# Reshaping a minibinder's interface with Haloferax dCTP deaminase

The starting design is a 92-residue minibinder that sits across several strands and a neighbouring helix of its target, dCTP deaminase from Haloferax.

Target sequence: MSHTLEIAPYEITTGSTIRHSTLCEEQTVLEIDAQSVRTSSGDQEFVYPREQLALDLSVGRFEVVS

Starting binder: MNVIIFYEDKDIKSIDLEIYERGRVIERHHIKSKKIDHKLQLAIVPVDLPDSTYTFVVVGYDKNGNVLVRREYTMFIRGKPNHMFMLAPPNQ

This is the structural model for those sequences.
């Protein structure tokens, strides 16, 4: 559970690629824990609140690319 | 590290960010937004956060200073250069 973020129809795990629909380059998920999701794009790392990312995926602000 | 706060509500004119560690406020910032798209705004707050668990409280205000949105997140932050995170308070 803490290592997977499930938002139907998506299941996000380490290695998943997500993208902010307006702003961000594609980001690769590095780590998911109970409260946060860490990603990378190039040499930059991003940390998202787990619940905020889940909401953003559910409303289409982020999308799963692969 | 930059705290990056994204939001789509055009009525939000400013953002407060408070960062707490163990119940004590350690950072307090008041920021005006920067529009980067016809509906997307952001606020960027450079911070230096040693490894710890923090609570981030984000408050969006209208032009008159009324609270439009408040969000609170607790996360473990582990030091890497240029840690960035996105907070997008819902417009509801």
């Amino acid at each position: 559970m803490s290592h997977t973020l499930e938002i139907a129809p998506y299941e996000i795990t380490t290695g998943s690629t997500i993208r902010h629909s307006t702003l961000c380059e594609e980001q690769t998920v590095l780590e998911i824990d109970a409260q946060s999701v860490r990603t990378s794009s190039g040499d930059q790392e991003f940390v998202y609140p787990r619940e905020q990312l889940a909401l953003d995926l559910s409303v289409g602000r982020f999308e799963v690319v692969s | 590290m930059n705290v990056i706060i994204f939001y789509e509500d055009k009525d939000i004119k400013s953002i407060d960010l408070e960062i707490y560690e163990r119940g004590r406020v350690i950072e307090r910032h008041h920021i005006k937004s920067k529009k980067i798209d016809h509906k997307l705004q952001l606020a960027i707050v450079p911070v230096d956060l040693p490894d710890s668990t923090y609570t981030f409280v984000v408050v969006g205000y209208d032009k008159n200073g009324n609270v439009l949105v408040r969000r609170e997140y607790t996360m473990f932050i582990r030091g890497k250069p240029n840690h960035m995170f996105m907070l997008a308070p819902p417009n509801q």

On binder strand 6, Tyr73 rests against target Pro49, Glu51 and Gln52, and Met75 covers target Gln35, Ser36 and Pro49. Binder Arg78 forms a salt bridge with target Glu31, while Phe85, on binder strand 7, meets target Tyr48.

All structures here are computer models, and every effect on binding is predicted from them, not measured. Each step makes one or two swaps in the reference, meaning the best binder so far.

## Step 1: Isoleucine in place of Thr74, leucine in place of Lys80

What do hydrophobic swaps do in strand 6 and the following loop?

Result: The modelled interface deteriorates, and the reference stays. Binder residue 74 still only grazes target Gln35, and residue 80 still has no steady partner. The binder shifts, but these contacts do not explain the decline.

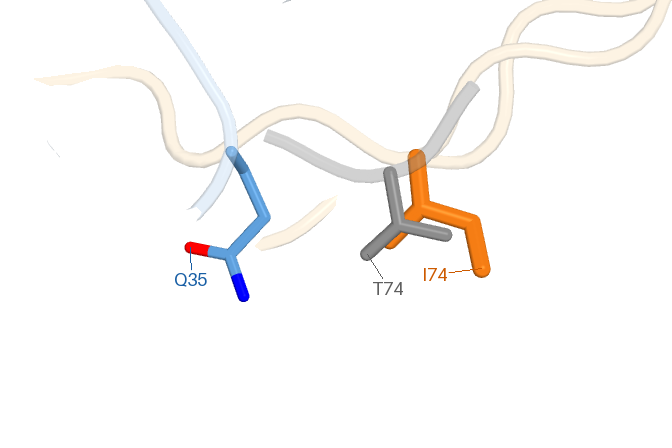
Isoleucine (orange) in place of Thr74 (gray), with target Gln35 (blue). Dashes in these pictures mark polar contacts in a single prediction; only those that persist from model to model count as bonds in the text.

## Step 2: Asparagine in place of Ala88

Does an amide suit the binder's last loop?

Result: Predicted binding is about the same, so alanine stays. Alanine brushes target Gln52 and Arg61; asparagine, in a shifted pose, lies against target Leu55 and hydrogen-bonds to Arg61. The cost of taking the amide out of water may offset that bond.

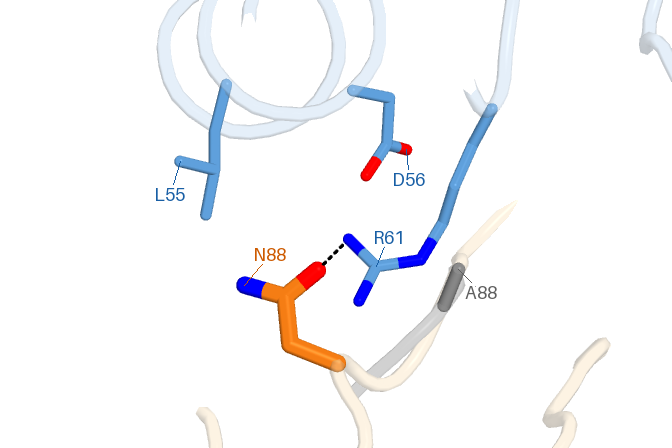
Asparagine in place of Ala88 near target Leu55, Asp56 and Arg61, with the old binder overlaid on the new pose.

## Step 3: Glutamate in place of Phe76

What if a ring on strand 6 becomes an acid?

Result: Expected affinity hardly changes, and the swap is dropped. Either side chain only skims target Gln35, which probably explains why such different chemistry matters so little.

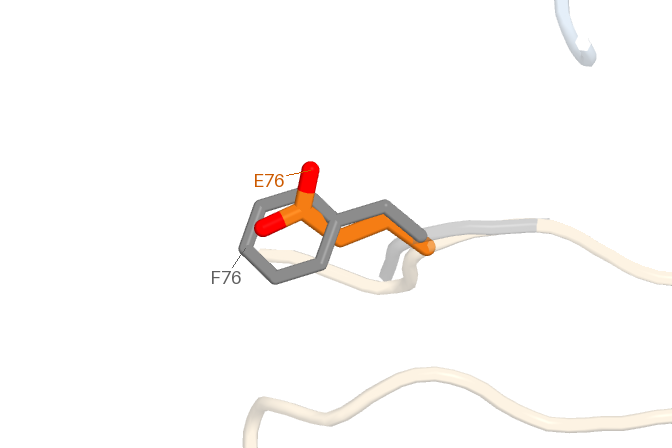
Glutamate in place of Phe76, with no target residue close enough to show.

## Step 4: Glutamate in place of Tyr73, threonine in place of Ile77

How does strand 6 respond to smaller, more polar side chains?

Result: This design is far less likely to bind, by the model, and is discarded. It has no reliable predicted placement. In the reference, Tyr73 covers target Pro49, Glu51 and Gln52 and hydrogen-bonds to the last, whereas Ile77 just reaches target Val47. Trading the ring for an acid beside target Glu51 is a plausible cause, though neither swap is tested alone.

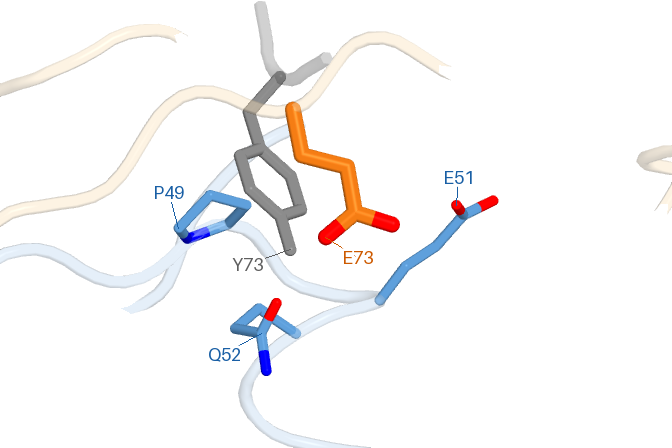
Glutamate in place of Tyr73, with target Pro49, Glu51 and Gln52.

## Step 5: Asparagine in place of Phe6, aspartate in place of Glu8

What comes of trimming side chains in strand 1 and its loop?

Result: The modelled interface is about as good, and the reference stands. Binder residue 6 exchanges hydrophobic contact with target Leu23 for a hydrogen bond to target His20, perhaps an even trade. Either acid at position 8 makes only glancing contact with target Arg61.

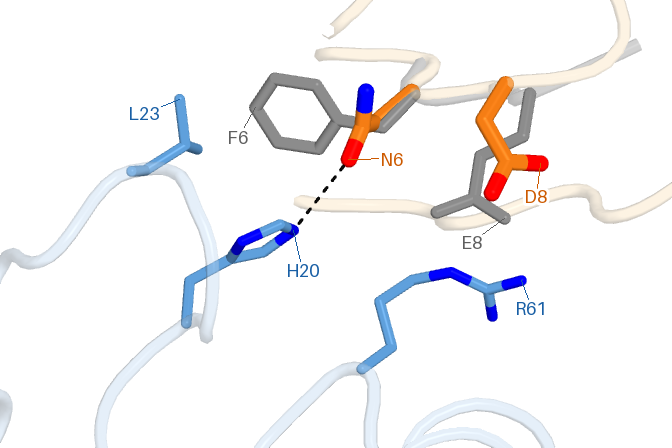
Asparagine in place of Phe6 and aspartate in place of Glu8, with target His20, Leu23 and Arg61.

## Step 6: Arginine in place of Leu40, aspartate in place of Pro90

What happens when two nonpolar loop residues become charged?

Result: Predicted affinity stays roughly level, so neither swap is kept. Binder residue 40 loosens from target Thr22, and residue 90 leaves target Leu55. The pose shifts, and new contacts, including binder Met75 with target Val47, may compensate.

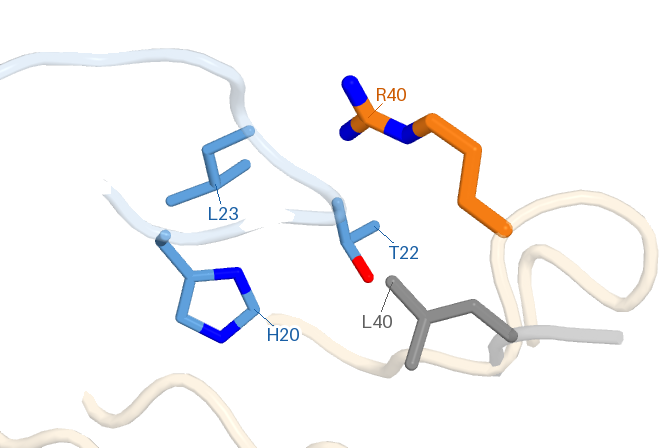
Arginine in place of Leu40, with target His20, Thr22 and Leu23.

## Step 7: Threonine in place of Met86

How does a short, hydroxyl-bearing side chain fare on strand 7?

Result: The design is expected to be a much stronger binder and becomes the reference. Methionine only grazes target Pro49 and Gln52. With the pose shifted, threonine nestles against target Gln52, Asp56 and Arg61, hydrogen-bonding to Asp56 and making a backbone hydrogen bond with Gln52. A small hydrogen-bond donor seems to suit this polar patch better than a long, oily chain.

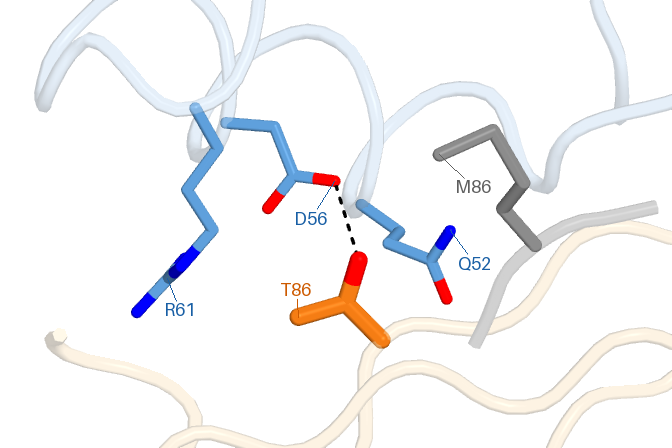
Threonine in place of Met86 near target Gln52, Asp56 and Arg61, with the old binder overlaid on the new pose.

## Step 8: Serine in place of Asn82

Does a shorter polar residue suit this part of strand 7?

Result: The swap is predicted to impair binding and is set aside. Both residues pair backbone to backbone with target Glu45 and Val47 and touch target Phe46. Only asparagine adds a side-chain hydrogen bond to the Glu45 backbone, which serine is probably too short to reach.

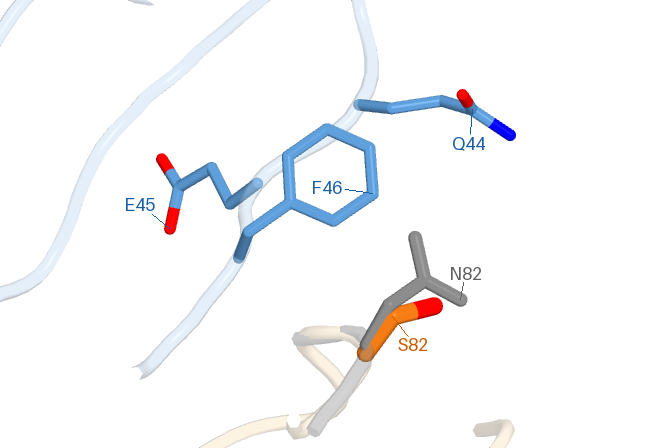
Serine in place of Asn82, with target Gln44, Glu45 and Phe46.

## Step 9: Phenylalanine in place of His83

What does a nonpolar ring do one position along strand 7?

Result: It is expected to reduce affinity, so the reference holds. Histidine scarcely meets target Val47, while phenylalanine presses on target Val47 and Pro49. Losses nearby may outweigh this: binder Phe85 comes away from target Pro49, and binder Thr86 no longer rests on target Gln52.

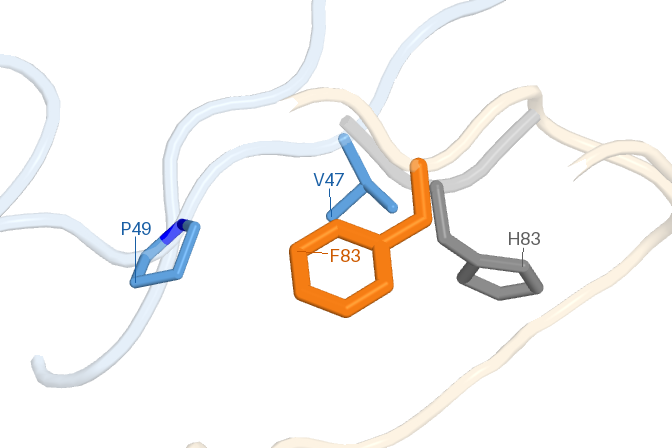
Phenylalanine in place of His83, with target Val47 and Pro49.

## Step 10: Phenylalanine in place of His83, methionine in place of Phe85

What if that ring comes with a flexible neighbour on strand 7?

Result: The modelled interface improves, and both swaps enter the reference. Binder Phe83 again covers target Val47 and Pro49, but Met85 keeps the contact with Pro49 that Phe85 loses in step 9. Only methionine distinguishes the two variants, so it helps in this setting, perhaps by sharing space more easily than a second rigid ring. Binder Arg71 also gains a salt bridge with target Glu51.

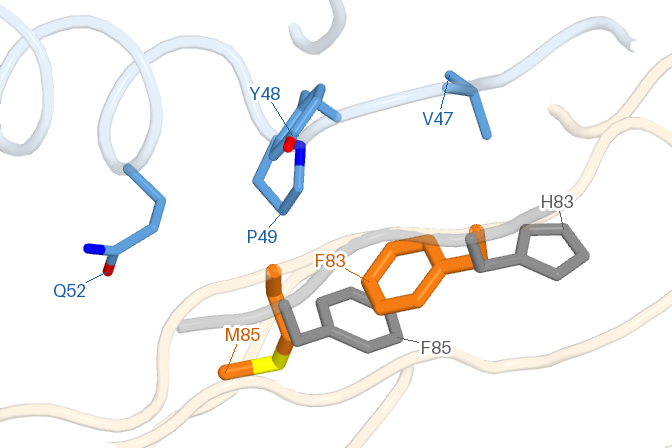
Phenylalanine in place of His83 and methionine in place of Phe85, with target Val47, Tyr48, Pro49 and Gln52.

## Step 11: Methionine in place of Ala88

How does a long, nonpolar side chain fare in the last loop?

Result: A much weaker binder is expected, and alanine stays. Alanine only brushes target Arg61; methionine reaches target Leu55, while binder Thr86 loses packing against target Gln52 and binder Gln92 its backbone hydrogen bond with target Arg61. Since asparagine reaches the same leucine harmlessly, methionine's length or oiliness may be what disturbs the loop.

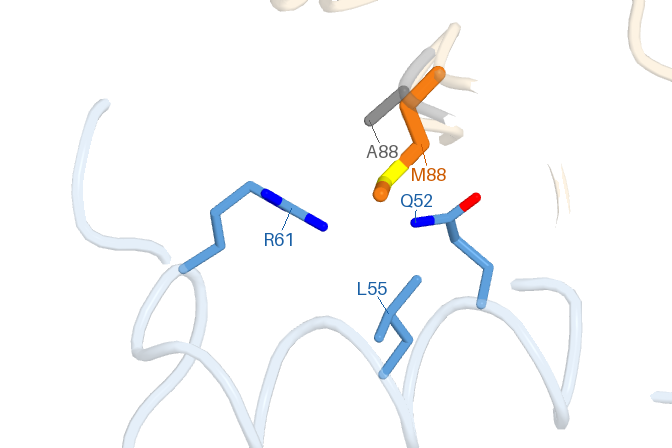
Methionine in place of Ala88, with target Gln52, Leu55 and Arg61.

## Step 12: Arginine in place of Asn82, lysine in place of Gln92

What do positive charges do on strand 7 and at the binder's end?

Result: Together they are predicted to impair binding severely, and both are dropped. Lys92 retains the backbone hydrogen bond with target Arg61. Arg82 keeps the strand pairing and adds contact with target Gln44 but, like serine, lacks asparagine's bond to the target Glu45 backbone. That loss may contribute, as may the broken salt bridge at binder Arg71.

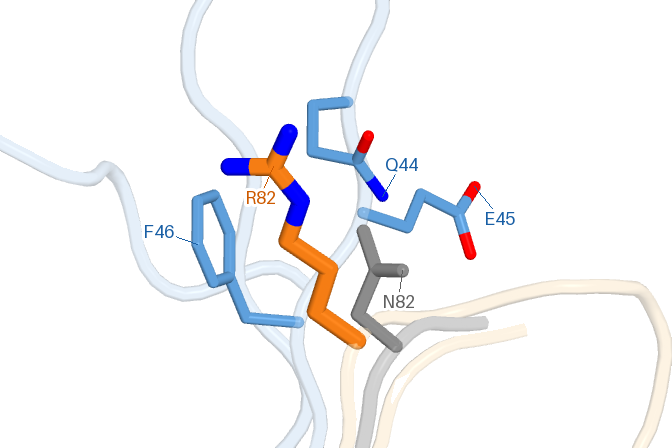
Arginine in place of Asn82, with target Gln44, Glu45 and Phe46.

## Step 13: Tyrosine in place of Phe6, isoleucine in place of Ala88

What follows from a hydroxyl on strand 1 and branching in the last loop?

Result: By the model, binding is less likely, so the reference remains. Binder residue 6 moves from target Leu23 to His20 and Thr22, hydrogen-bonding to the latter. Ile88, like alanine, hardly engages the target. Binder Arg71 and Tyr73 lose contact with target Glu51, which may matter, but neither swap can be singled out.

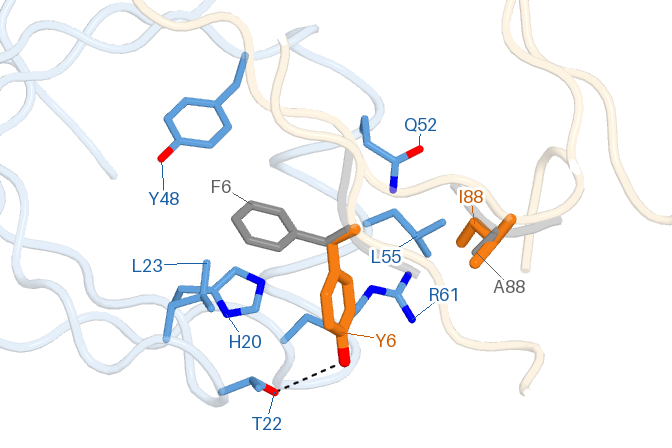
Tyrosine in place of Phe6 and isoleucine in place of Ala88, with target residues including His20, Thr22, Leu55 and Arg61.

## Step 14: Phenylalanine in place of Met84

Does an aromatic ring suit the middle of strand 7?

Result: Expected affinity is much the same, and methionine stays. Methionine lies against target Phe46 and Tyr48, and phenylalanine against target His20, Leu23, Tyr48 and Phe62; both pair with the target Val47 backbone. Losses elsewhere, including binder Arg71's salt bridge, may cancel the broader coverage.

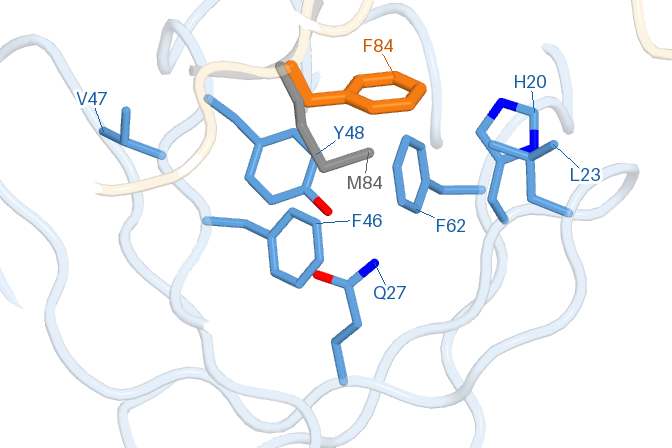
Phenylalanine in place of Met84, with target residues including His20, Leu23, Phe46, Tyr48 and Phe62.

## Step 15: Arginine in place of Tyr73, tyrosine in place of Met84

What if strand 6 gives up a tyrosine and strand 7 receives one?

Result: The pair is expected to reduce affinity and is not kept. Arg73 still touches target Pro49 but lacks tyrosine's hold on target Glu51 and Gln52. Tyr84 keeps target Tyr48 and exchanges Phe46 for Phe62. Since step 14 tolerates a ring at 84, position 73 is the likelier cause, though this is unproven.

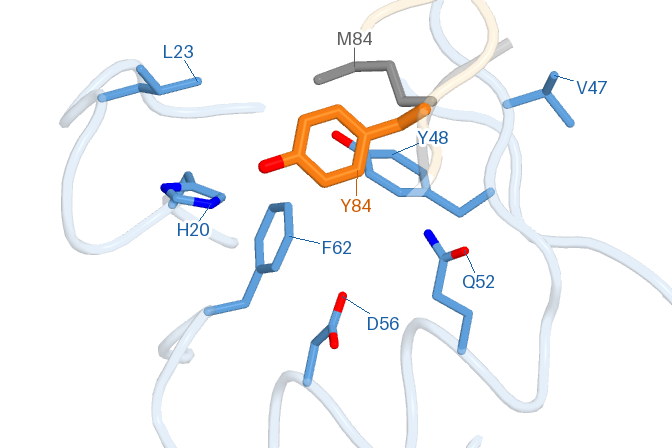
Tyrosine in place of Met84, with target residues including Val47, Tyr48, Gln52 and Phe62.

## Step 16: Aspartate in place of Glu8, methionine in place of Thr86

How does a shorter loop acid combine with methionine's return to strand 7?

Result: The modelled interface deteriorates, leaving the reference unchanged. Asp8 lacks glutamate's salt bridge with target Arg61. Met86 still meets target Gln52 and Arg61 but loses the hydrogen bond to target Asp56. This agrees with step 7, although either swap could contribute.

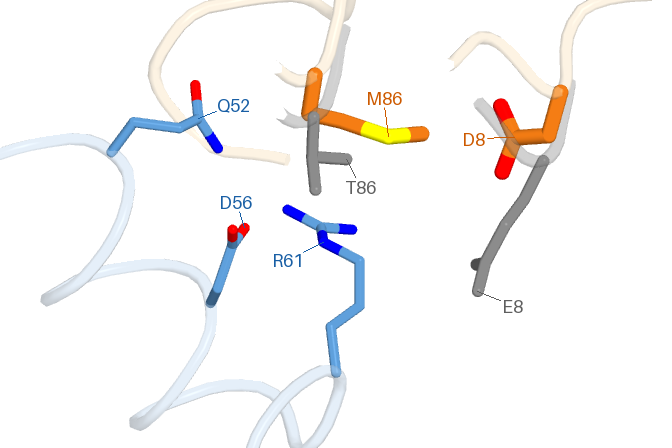
Aspartate in place of Glu8 and methionine in place of Thr86, with target Gln52, Asp56 and Arg61.

## Step 17: Leucine in place of Arg71

What happens when a charge on strand 6 turns hydrophobic?

Result: The design is expected to be a weaker binder, so arginine stays. Arginine forms a salt bridge with target Glu51 and a hydrogen bond to target Gln52. Leucine's side chain can make neither and finds no lasting contact, which probably explains the decline.

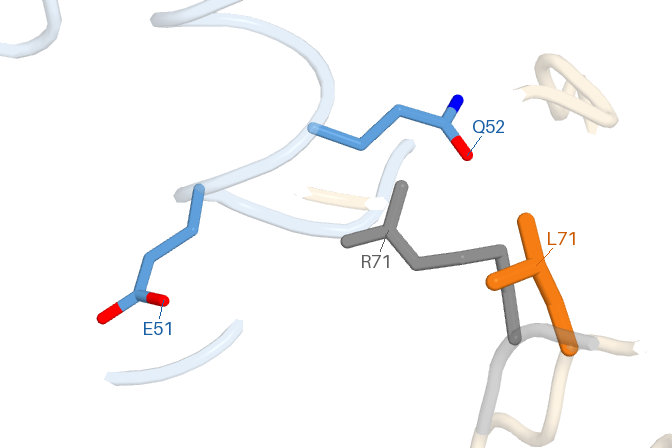
Leucine in place of Arg71, with target Glu51 and Gln52.

## Step 18: Phenylalanine in place of Arg71

How does a ring fare at the same position?

Result: This swap is also predicted to impair binding and is dropped. Phenylalanine merely skims target Gln52 and replaces neither polar bond. Bulk appears to be no substitute for arginine's charge and hydrogen bonding.

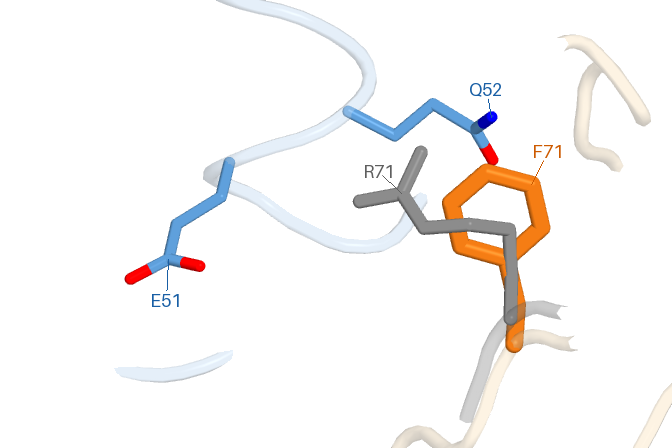
Phenylalanine in place of Arg71, with target Glu51 and Gln52.

## Step 19: Arginine in place of Met75, isoleucine in place of Pro90

What do an extra charge on strand 6 and a branched loop residue bring?

Result: The design is less likely to bind, by the model, and the reference stands. Arg75 gives up methionine's contacts with target Ser36 and Val47, bonds to the target Gln35 backbone and forms a salt bridge with target Glu51, which binder Arg71 loses. Ile90 sits more firmly on target Leu55 than proline does. Packing may have been spent merely to relocate a salt bridge, but the swaps are not tested separately.

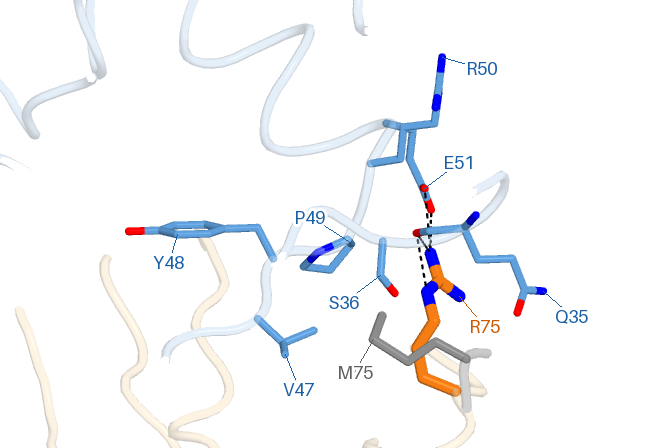
Arginine in place of Met75, with target residues including Gln35, Ser36, Val47 and Glu51.

## Threonine in place of Met86, phenylalanine in place of His83, methionine in place of Phe85

The best design overall comes from step 10 and carries these three swaps. It is expected to be a much stronger binder than the starting design.

Final binder: MNVIIFYEDKDIKSIDLEIYERGRVIERHHIKSKKIDHKLQLAIVPVDLPDSTYTFVVVGYDKNGNVLVRREYTMFIRGKPNFMMTLAPPNQ

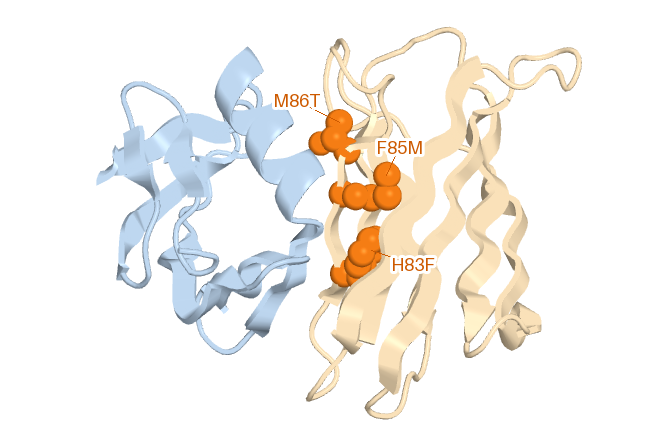
The whole final complex, with the target pale blue, the binder pale orange and the changed side chains as orange spheres.

## What this target wants from a binder

The predictions favor a binder strand that pairs with the backbone of target Glu45 and Val47, with asparagine at binder position 82 adding a side-chain hydrogen bond. Around it they favor hydrophobic cover for target Phe46 through Pro49: methionine at 75, methionine or phenylalanine at 84, and phenylalanine at 83 when accompanied by methionine at 85.

Along the target helix, they favor matched polar groups: a short hydroxyl donor at binder position 86 for target Asp56, arginine at 71 for target Glu51, and tyrosine at 73 to cover target Pro49 and bond to Gln52.

They disfavor hydrophobic replacements for binder Arg71, serine at 82, phenylalanine at both 83 and 85, and methionine at 86 or 88. Charges at 73, 75 or 82 also look risky, though they appear only in paired swaps. In these models, added contact often fails to pay when it displaces existing interactions.